Engineer: The target is large ribosomal subunit protein uL18 from Euryarchaeota: MATGPRSRVPFKRRRDGKTNYRRRLALVKSGKNRVVIRKSLNNILIQIVSSTFEGDKTLATAFSKELRDMGWNFHCGNTPSAYLTGYLCGKRAKKIADEFILDIGLQRSIKGGRNYAALKGFVDAGCNVNVDESIFPPEDRLKGGDISSYYEGLDGSLKEKIFSNYLKNKTDPSKIPGMFEEIKSKIDKL

The starting binder is: DEEEEKEEKFEENLRMFLQGLTVMVSADIKKNKATSKEAILKIVKEKLEELLKDFIEDVKKEEEQ

Predicted starting complex, target first:
Amino acid sequence: MATGPRSRVPFKRRRDGKTNYRRRLALVKSGKNRVVIRKSLNNILIQIVSSTFEGDKTLATAFSKELRDMGWNFHCGNTPSAYLTGYLCGKRAKKIADEFILDIGLQRSIKGGRNYAALKGFVDAGCNVNVDESIFPPEDRLKGGDISSYYEGLDGSLKEKIFSNYLKNKTDPSKIPGMFEEIKSKIDKL
Amino acid sequence: DEEEEKEEKFEENLRMFLQGLTVMVSADIKKNKATSKEAILKIVKEKLEELLKDFIEDVKKEEEQ
Repeated sequence: MATGPRSRVPFKRRRDGKTNYRRRLALVKSGKNRVVIRKSLNNILIQIVSSTFEGDKTLATAFSKELRDMGWNFHCGNTPSAYLTGYLCGKRAKKIADEFILDIGLQRSIKGGRNYAALKGFVDAGCNVNVDESIFPPEDRLKGGDISSYYEGLDGSLKEKIFSNYLKNKTDPSKIPGMFEEIKSKIDKL
Repeated sequence: DEEEEKEEKFEENLRMFLQGLTVMVSADIKKNKATSKEAILKIVKEKLEELLKDFIEDVKKEEEQ
């Protein structure tokens, strides 16, 4: 019959369960808030969460569809929109705390991906998160400048051939960097 | 189990949809200072239709993978 020390023996099964419990306990003891970034095909959601022994509290939120109300006409799940949503959340979060712990949950950690575009916006808004800067997308991709530069470098007849569907849908790729800066400026005024 | 992963991903998409709806409805209620049942219902219906379209697309894309 197992007693005290022997009851520890099924290590791996219990370690997996303890891993989630230990992480939560460490978060509660640290007193630091999390910046929780979640993405779908169509949207980005960022939440500021405090962890207490009674449970999690959401202190602030930013959702990428909010950018529509500011005049964003492009997809709310692309890299520029992730950055802008992070920037919006960061301006809200700075009123709450200075330091945050990144939480992307079970999502894959992909360098230069949308989660890190959002995190870059969050950090640029003045929030501190301990991450290696090498994970962030390049600035040109954050602004959509790679697409805009390619589009603007084509002559007019080729533009209409290659980008005809964009033009029909009133989504002009050359306007992404300008609208990006306009929305970022609006977020600054909030 | 792959069946469990699919269910967890659906639940994640649903959670994101509901949380997004809360954000968008709350913002519009505050912006318009909506207090009547009719005004609030109009806001909820508009945001629900928009975000439900996104949710359905998100779920369909996960099933195609």

Analyst: All structures and binding effects here are computed and would need experimental confirmation.

Engineer: The first candidate is L51Q+D58N, in the binder's second helix. L51 packs against target F63 and K65, while D58 hydrogen-bonds to target S40 and N42. Does it gain or lose affinity?

Analyst: It is predicted to lose affinity. Q51 still meets F63 and hydrogen-bonds to K65, but N58 trades its bonds for one to the target's L41 backbone. Either the added polarity at 51 or the lost charge at 58 could be responsible. The starting design remains the reference.

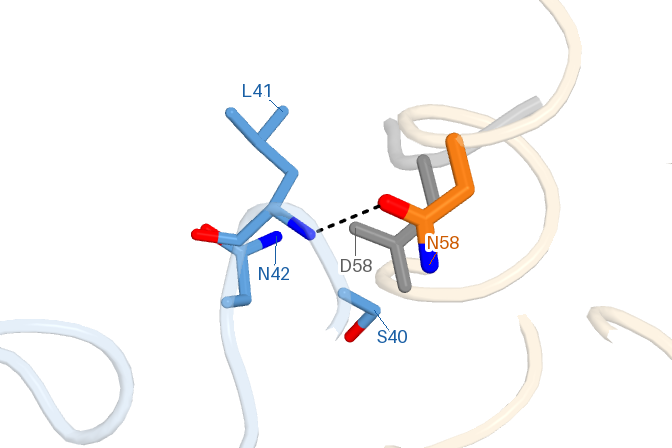
D58N beside target S40, L41 and N42, with the old side chain gray, the new one orange and target residues blue. These views use one predicted model apiece and draw its polar contacts as dashes; the text follows the consensus of the predictions, so the two can differ.

Engineer: Binder D54 hydrogen-bonds to target N42 and N43 and forms a salt bridge with K65; binder E57 hydrogen-bonds to N42. Characterise the outcome of D54E+E57M.

Analyst: Predicted binding is about unchanged. E54 keeps the N43 bond and the salt bridge, M57 only grazes the target, and binder D58 loses its hydrogen bonds. New packing from the first helix against target R38 and L106 may compensate. The reference stays.

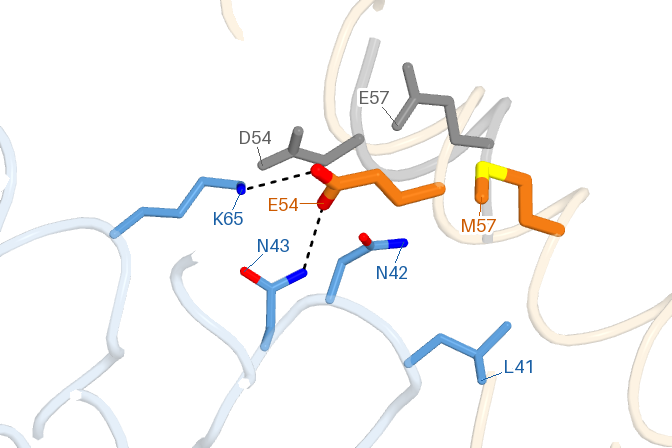
D54E+E57M near target L41, N42, N43 and K65.

Engineer: Does L51Y+D58E weaken binding? It again replaces the leucine against target F63 and K65, and the aspartate bonded to S40 and N42.

Analyst: Yes, in the prediction. Y51 keeps K65 but leaves F63, and E58 rests on S40 and L41, bonding only to the L41 backbone. Both larger side chains may fit poorly, though their effects can't be separated.

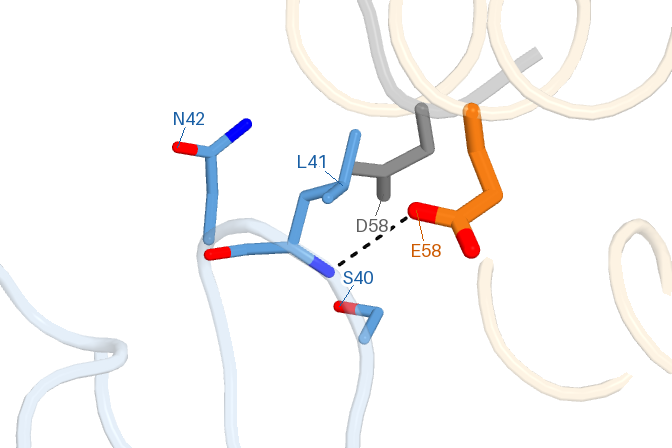
D58E beside target S40, L41 and N42.

Engineer: Binder E62, late in the second helix, has no steady target contact. Does E62I gain or lose affinity?

Analyst: It gains predicted affinity and becomes the reference. I62 makes no steady contact either. Elsewhere, binder E4 and E8 form salt bridges with target R14, and binder M16 picks up R38 while leaving N43. Any benefit seems indirect.

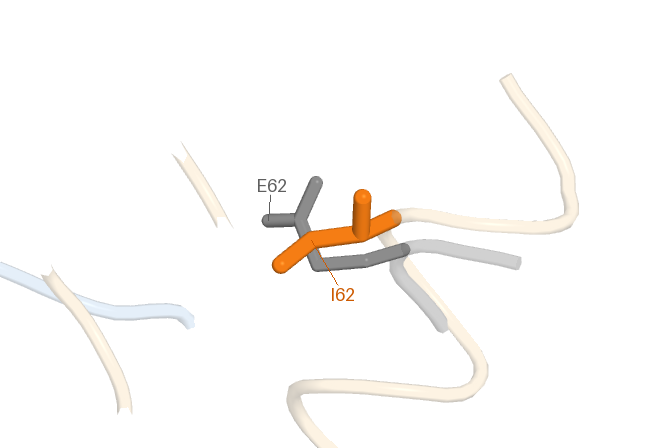
E62I, with no target residue close enough to draw.

Engineer: Binder N13, in the first helix, just brushes target S40. How would you characterise N13S?

Analyst: Modelled binding is impaired. S13 has no steady contact, and binder E57 loses its packing on target L41. These small changes don't clearly explain the result.

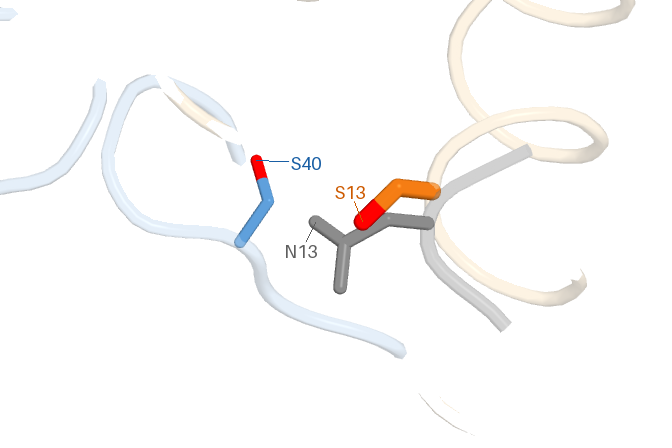
N13S near target S40.

Engineer: Binder A39, in the second helix, makes no lasting contact. Does A39E weaken binding?

Analyst: No, predicted binding looks unaffected, and the reference stays. E39 also keeps clear of the target. Both salt bridges to target R14 disappear, which suggests they contribute little.

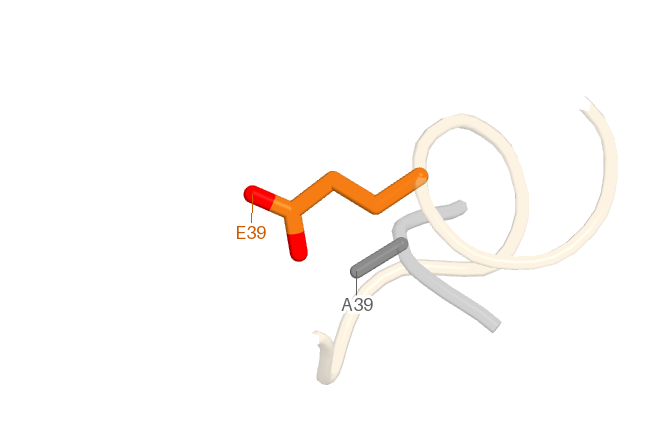
A39E, with no target residue within drawing range.

Engineer: Next is L51N+K61R. Binder L51 lies against target F63 and K65, and binder K61 against target L41. Is affinity gained or lost?

Analyst: The prediction is a loss. N51 retains only K65, R61 hardly reaches L41, and binder E50 comes off K65. The R14 bridges also go. A short polar residue probably covers F63 less well than leucine, but the arginine may share the blame.

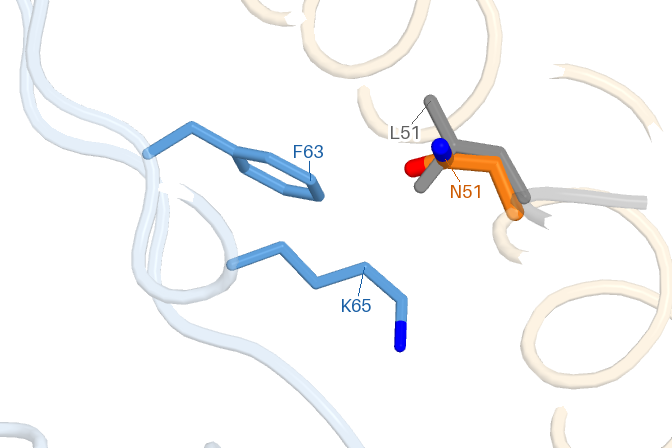
L51N beside target F63 and K65.

Engineer: Characterise D54T, which replaces the aspartate linking target N42, N43 and K65.

Analyst: Predicted binding is severely impaired. T54 touches N42 and hydrogen-bonds to K65, but the salt bridge and the bonds to both asparagines are gone. Binder V23 also leaves target F63, and the R14 bridges drop out. Since glutamate was tolerated here, I infer that the negative charge matters.

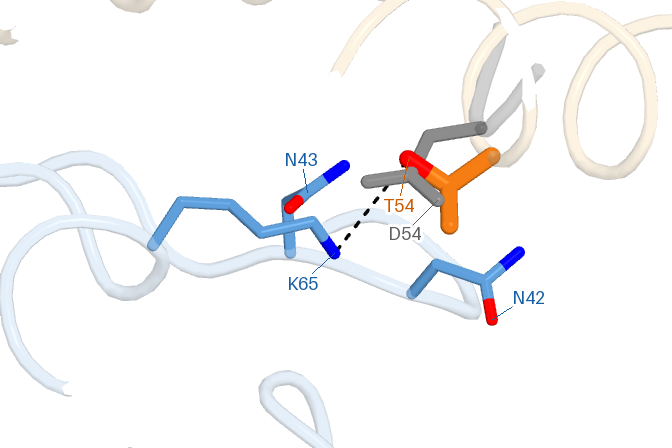
D54T beside target N42, N43 and K65.

Engineer: Binder D1, at the chain's tip, has no steady contact, while M16 in the first helix packs against target R38, K39, S40 and L45. Does D1S+M16I weaken binding?

Analyst: No, it is predicted to strengthen it, so this becomes the reference, with E62I retained. S1 stays free, I16 touches the same residues, and binder E4 loses its R14 bridge. The stiffer, branched isoleucine may suit that hydrophobic contact, but neither substitution is tested alone.

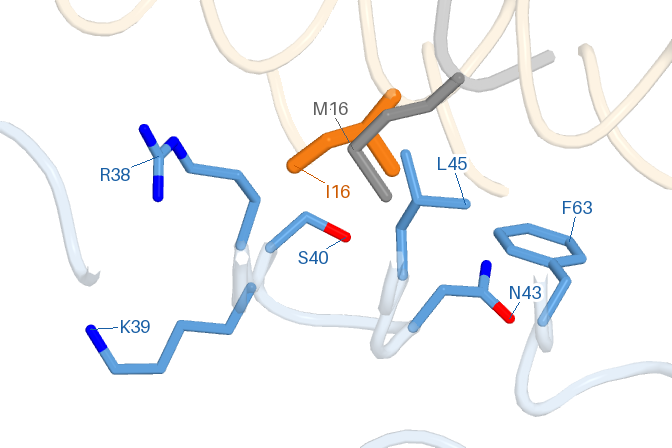
M16I among target R38, K39, S40, N43, L45 and F63.

Engineer: Binder E5 grazes target R108, and D58 bonds to target S40 and N42. Does E5D+D58E gain or lose affinity?

Analyst: It is expected to lose affinity. D5 has no steady contact. E58 keeps the bonds and adds one to the target's L41 backbone, yet binder D54 loses its backbone hydrogen bond with N42. The longer side chain may displace that loop, though E5D could also contribute.

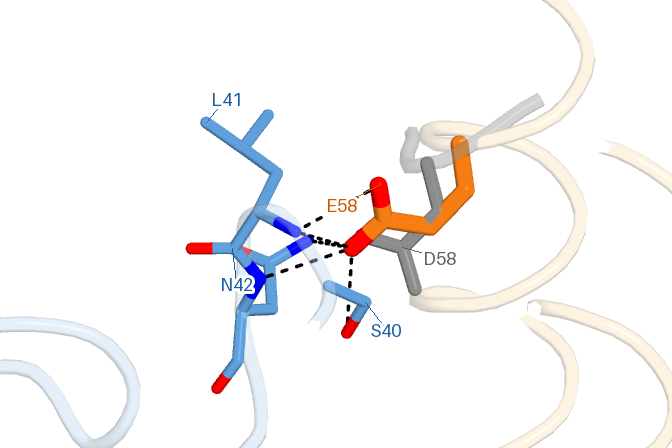
D58E against target S40, L41 and N42.

Engineer: What is the outcome of S26R, at a first-helix position without steady target contact?

Analyst: Computed binding is essentially unchanged. R26 finds no partner, and a new salt bridge from binder K31 to target D69 brings no evident benefit. The reference stays.

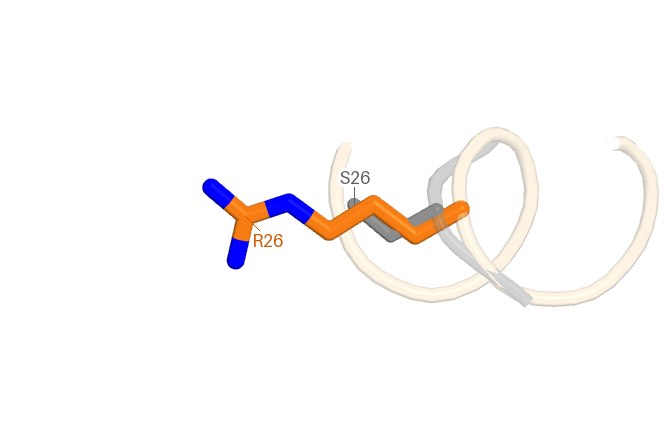
S26R, with no target residue near enough to show.

Engineer: Binder E11 and E49, one in each helix, also lack steady contacts. Does E11K+E49P weaken binding?

Analyst: No, it looks unaffected in the model, and isn't carried forward. Neither new residue engages the target. Binder K47 pairs with target D69, and binder E50 with K65 and R68. Those bridges may add little, or may offset strain from a proline in a helix.

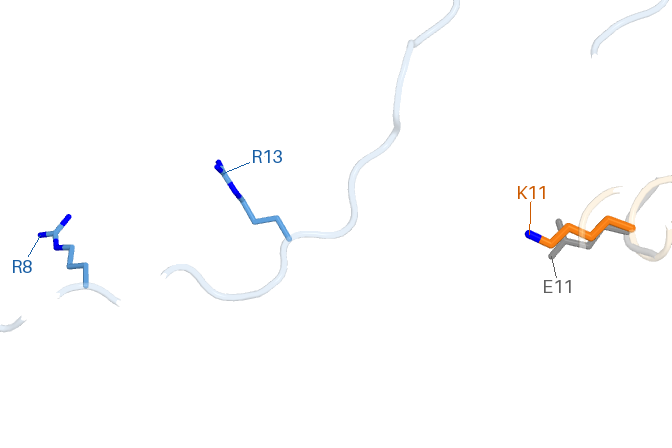
E11K with target R8 and R13.

Engineer: Binder G20, in the first helix, lightly touches target F63, and D54 holds N42, N43 and K65. Does G20S+D54G gain or lose affinity?

Analyst: It loses heavily in the prediction, and no reliable bound arrangement emerges. Glycine removes the carboxylate and tends to loosen helices, consistent with the D54T result. Serine might also crowd F63.

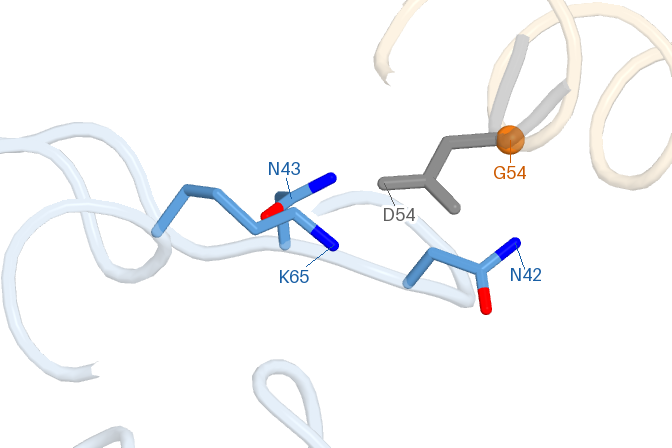
D54G laid onto the earlier design's pose, with target N42, N43 and K65.

Engineer: Characterise L51W+D58A, replacing the leucine on target F63 and K65 and the aspartate bonded to S40 and N42.

Analyst: Predicted binding is greatly impaired, with the binder's placement too uncertain to read contacts. Tryptophan may be too bulky, and alanine's side chain cannot hydrogen-bond; either could matter.

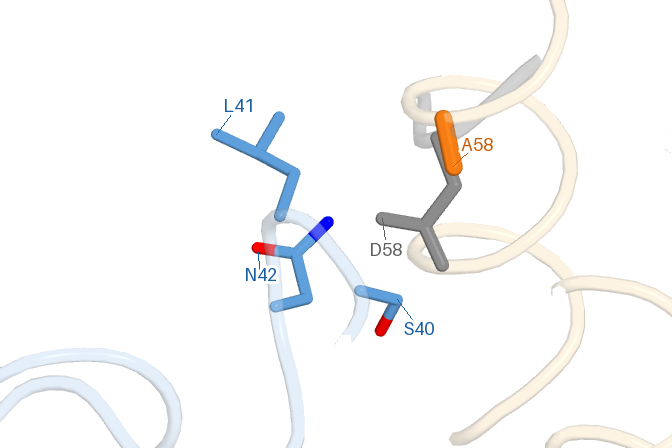
D58A laid onto the earlier design's pose, with target S40, L41 and N42.

Engineer: Binder I16 sits against target R38, K39, S40 and L45. Does I16D weaken binding?

Analyst: Yes, sharply, according to the prediction. D16 keeps only R38 and L45, and binder E12 comes off R38. No salt bridge forms despite the basic neighbours, so this spot probably needs hydrophobic packing more than complementary charge.

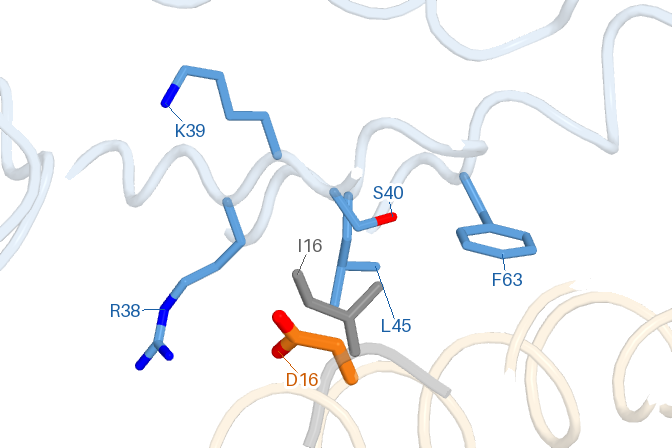
I16D among target R38, K39, S40, L45 and F63.

Engineer: Which design is best overall?

Analyst: D1S+M16I+E62I, which is predicted to bind better than the start, with a confidently modelled interface: SEEEEKEEKFEENLRIFLQGLTVMVSADIKKNKATSKEAILKIVKEKLEELLKDFIEDVKKIEEQ

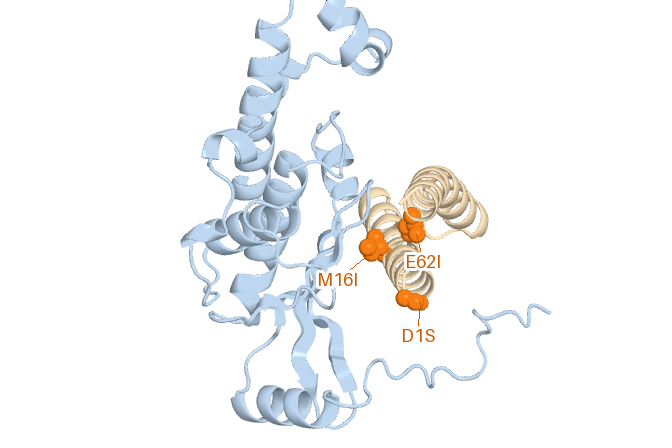
The final complex, with the target pale blue, the binder pale orange and the substituted side chains as orange spheres.

Engineer: What does this target want from a binder?

Analyst: The predictions favor a hydrophobic face beside an acidic anchor. Binder position 16 suits isoleucine or methionine against target R38, K39, S40 and L45. Binder V23, M24 and L51 cover target F63, although 23 and 24 were never varied. Position 54 favors aspartate or glutamate, bridging target K65 and bonding to N43. D58 bonds to target S40 and N42, with binder E57 and K61 resting on neighbouring L41.

The predictions argue against aspartate at 16, losing the acid at 54, and serine at 13. They also favor keeping L51 and D58, though these only changed alongside other substitutions. Isoleucine at 62 appears to help indirectly, while extra peripheral salt bridges bring no dependable predicted gain.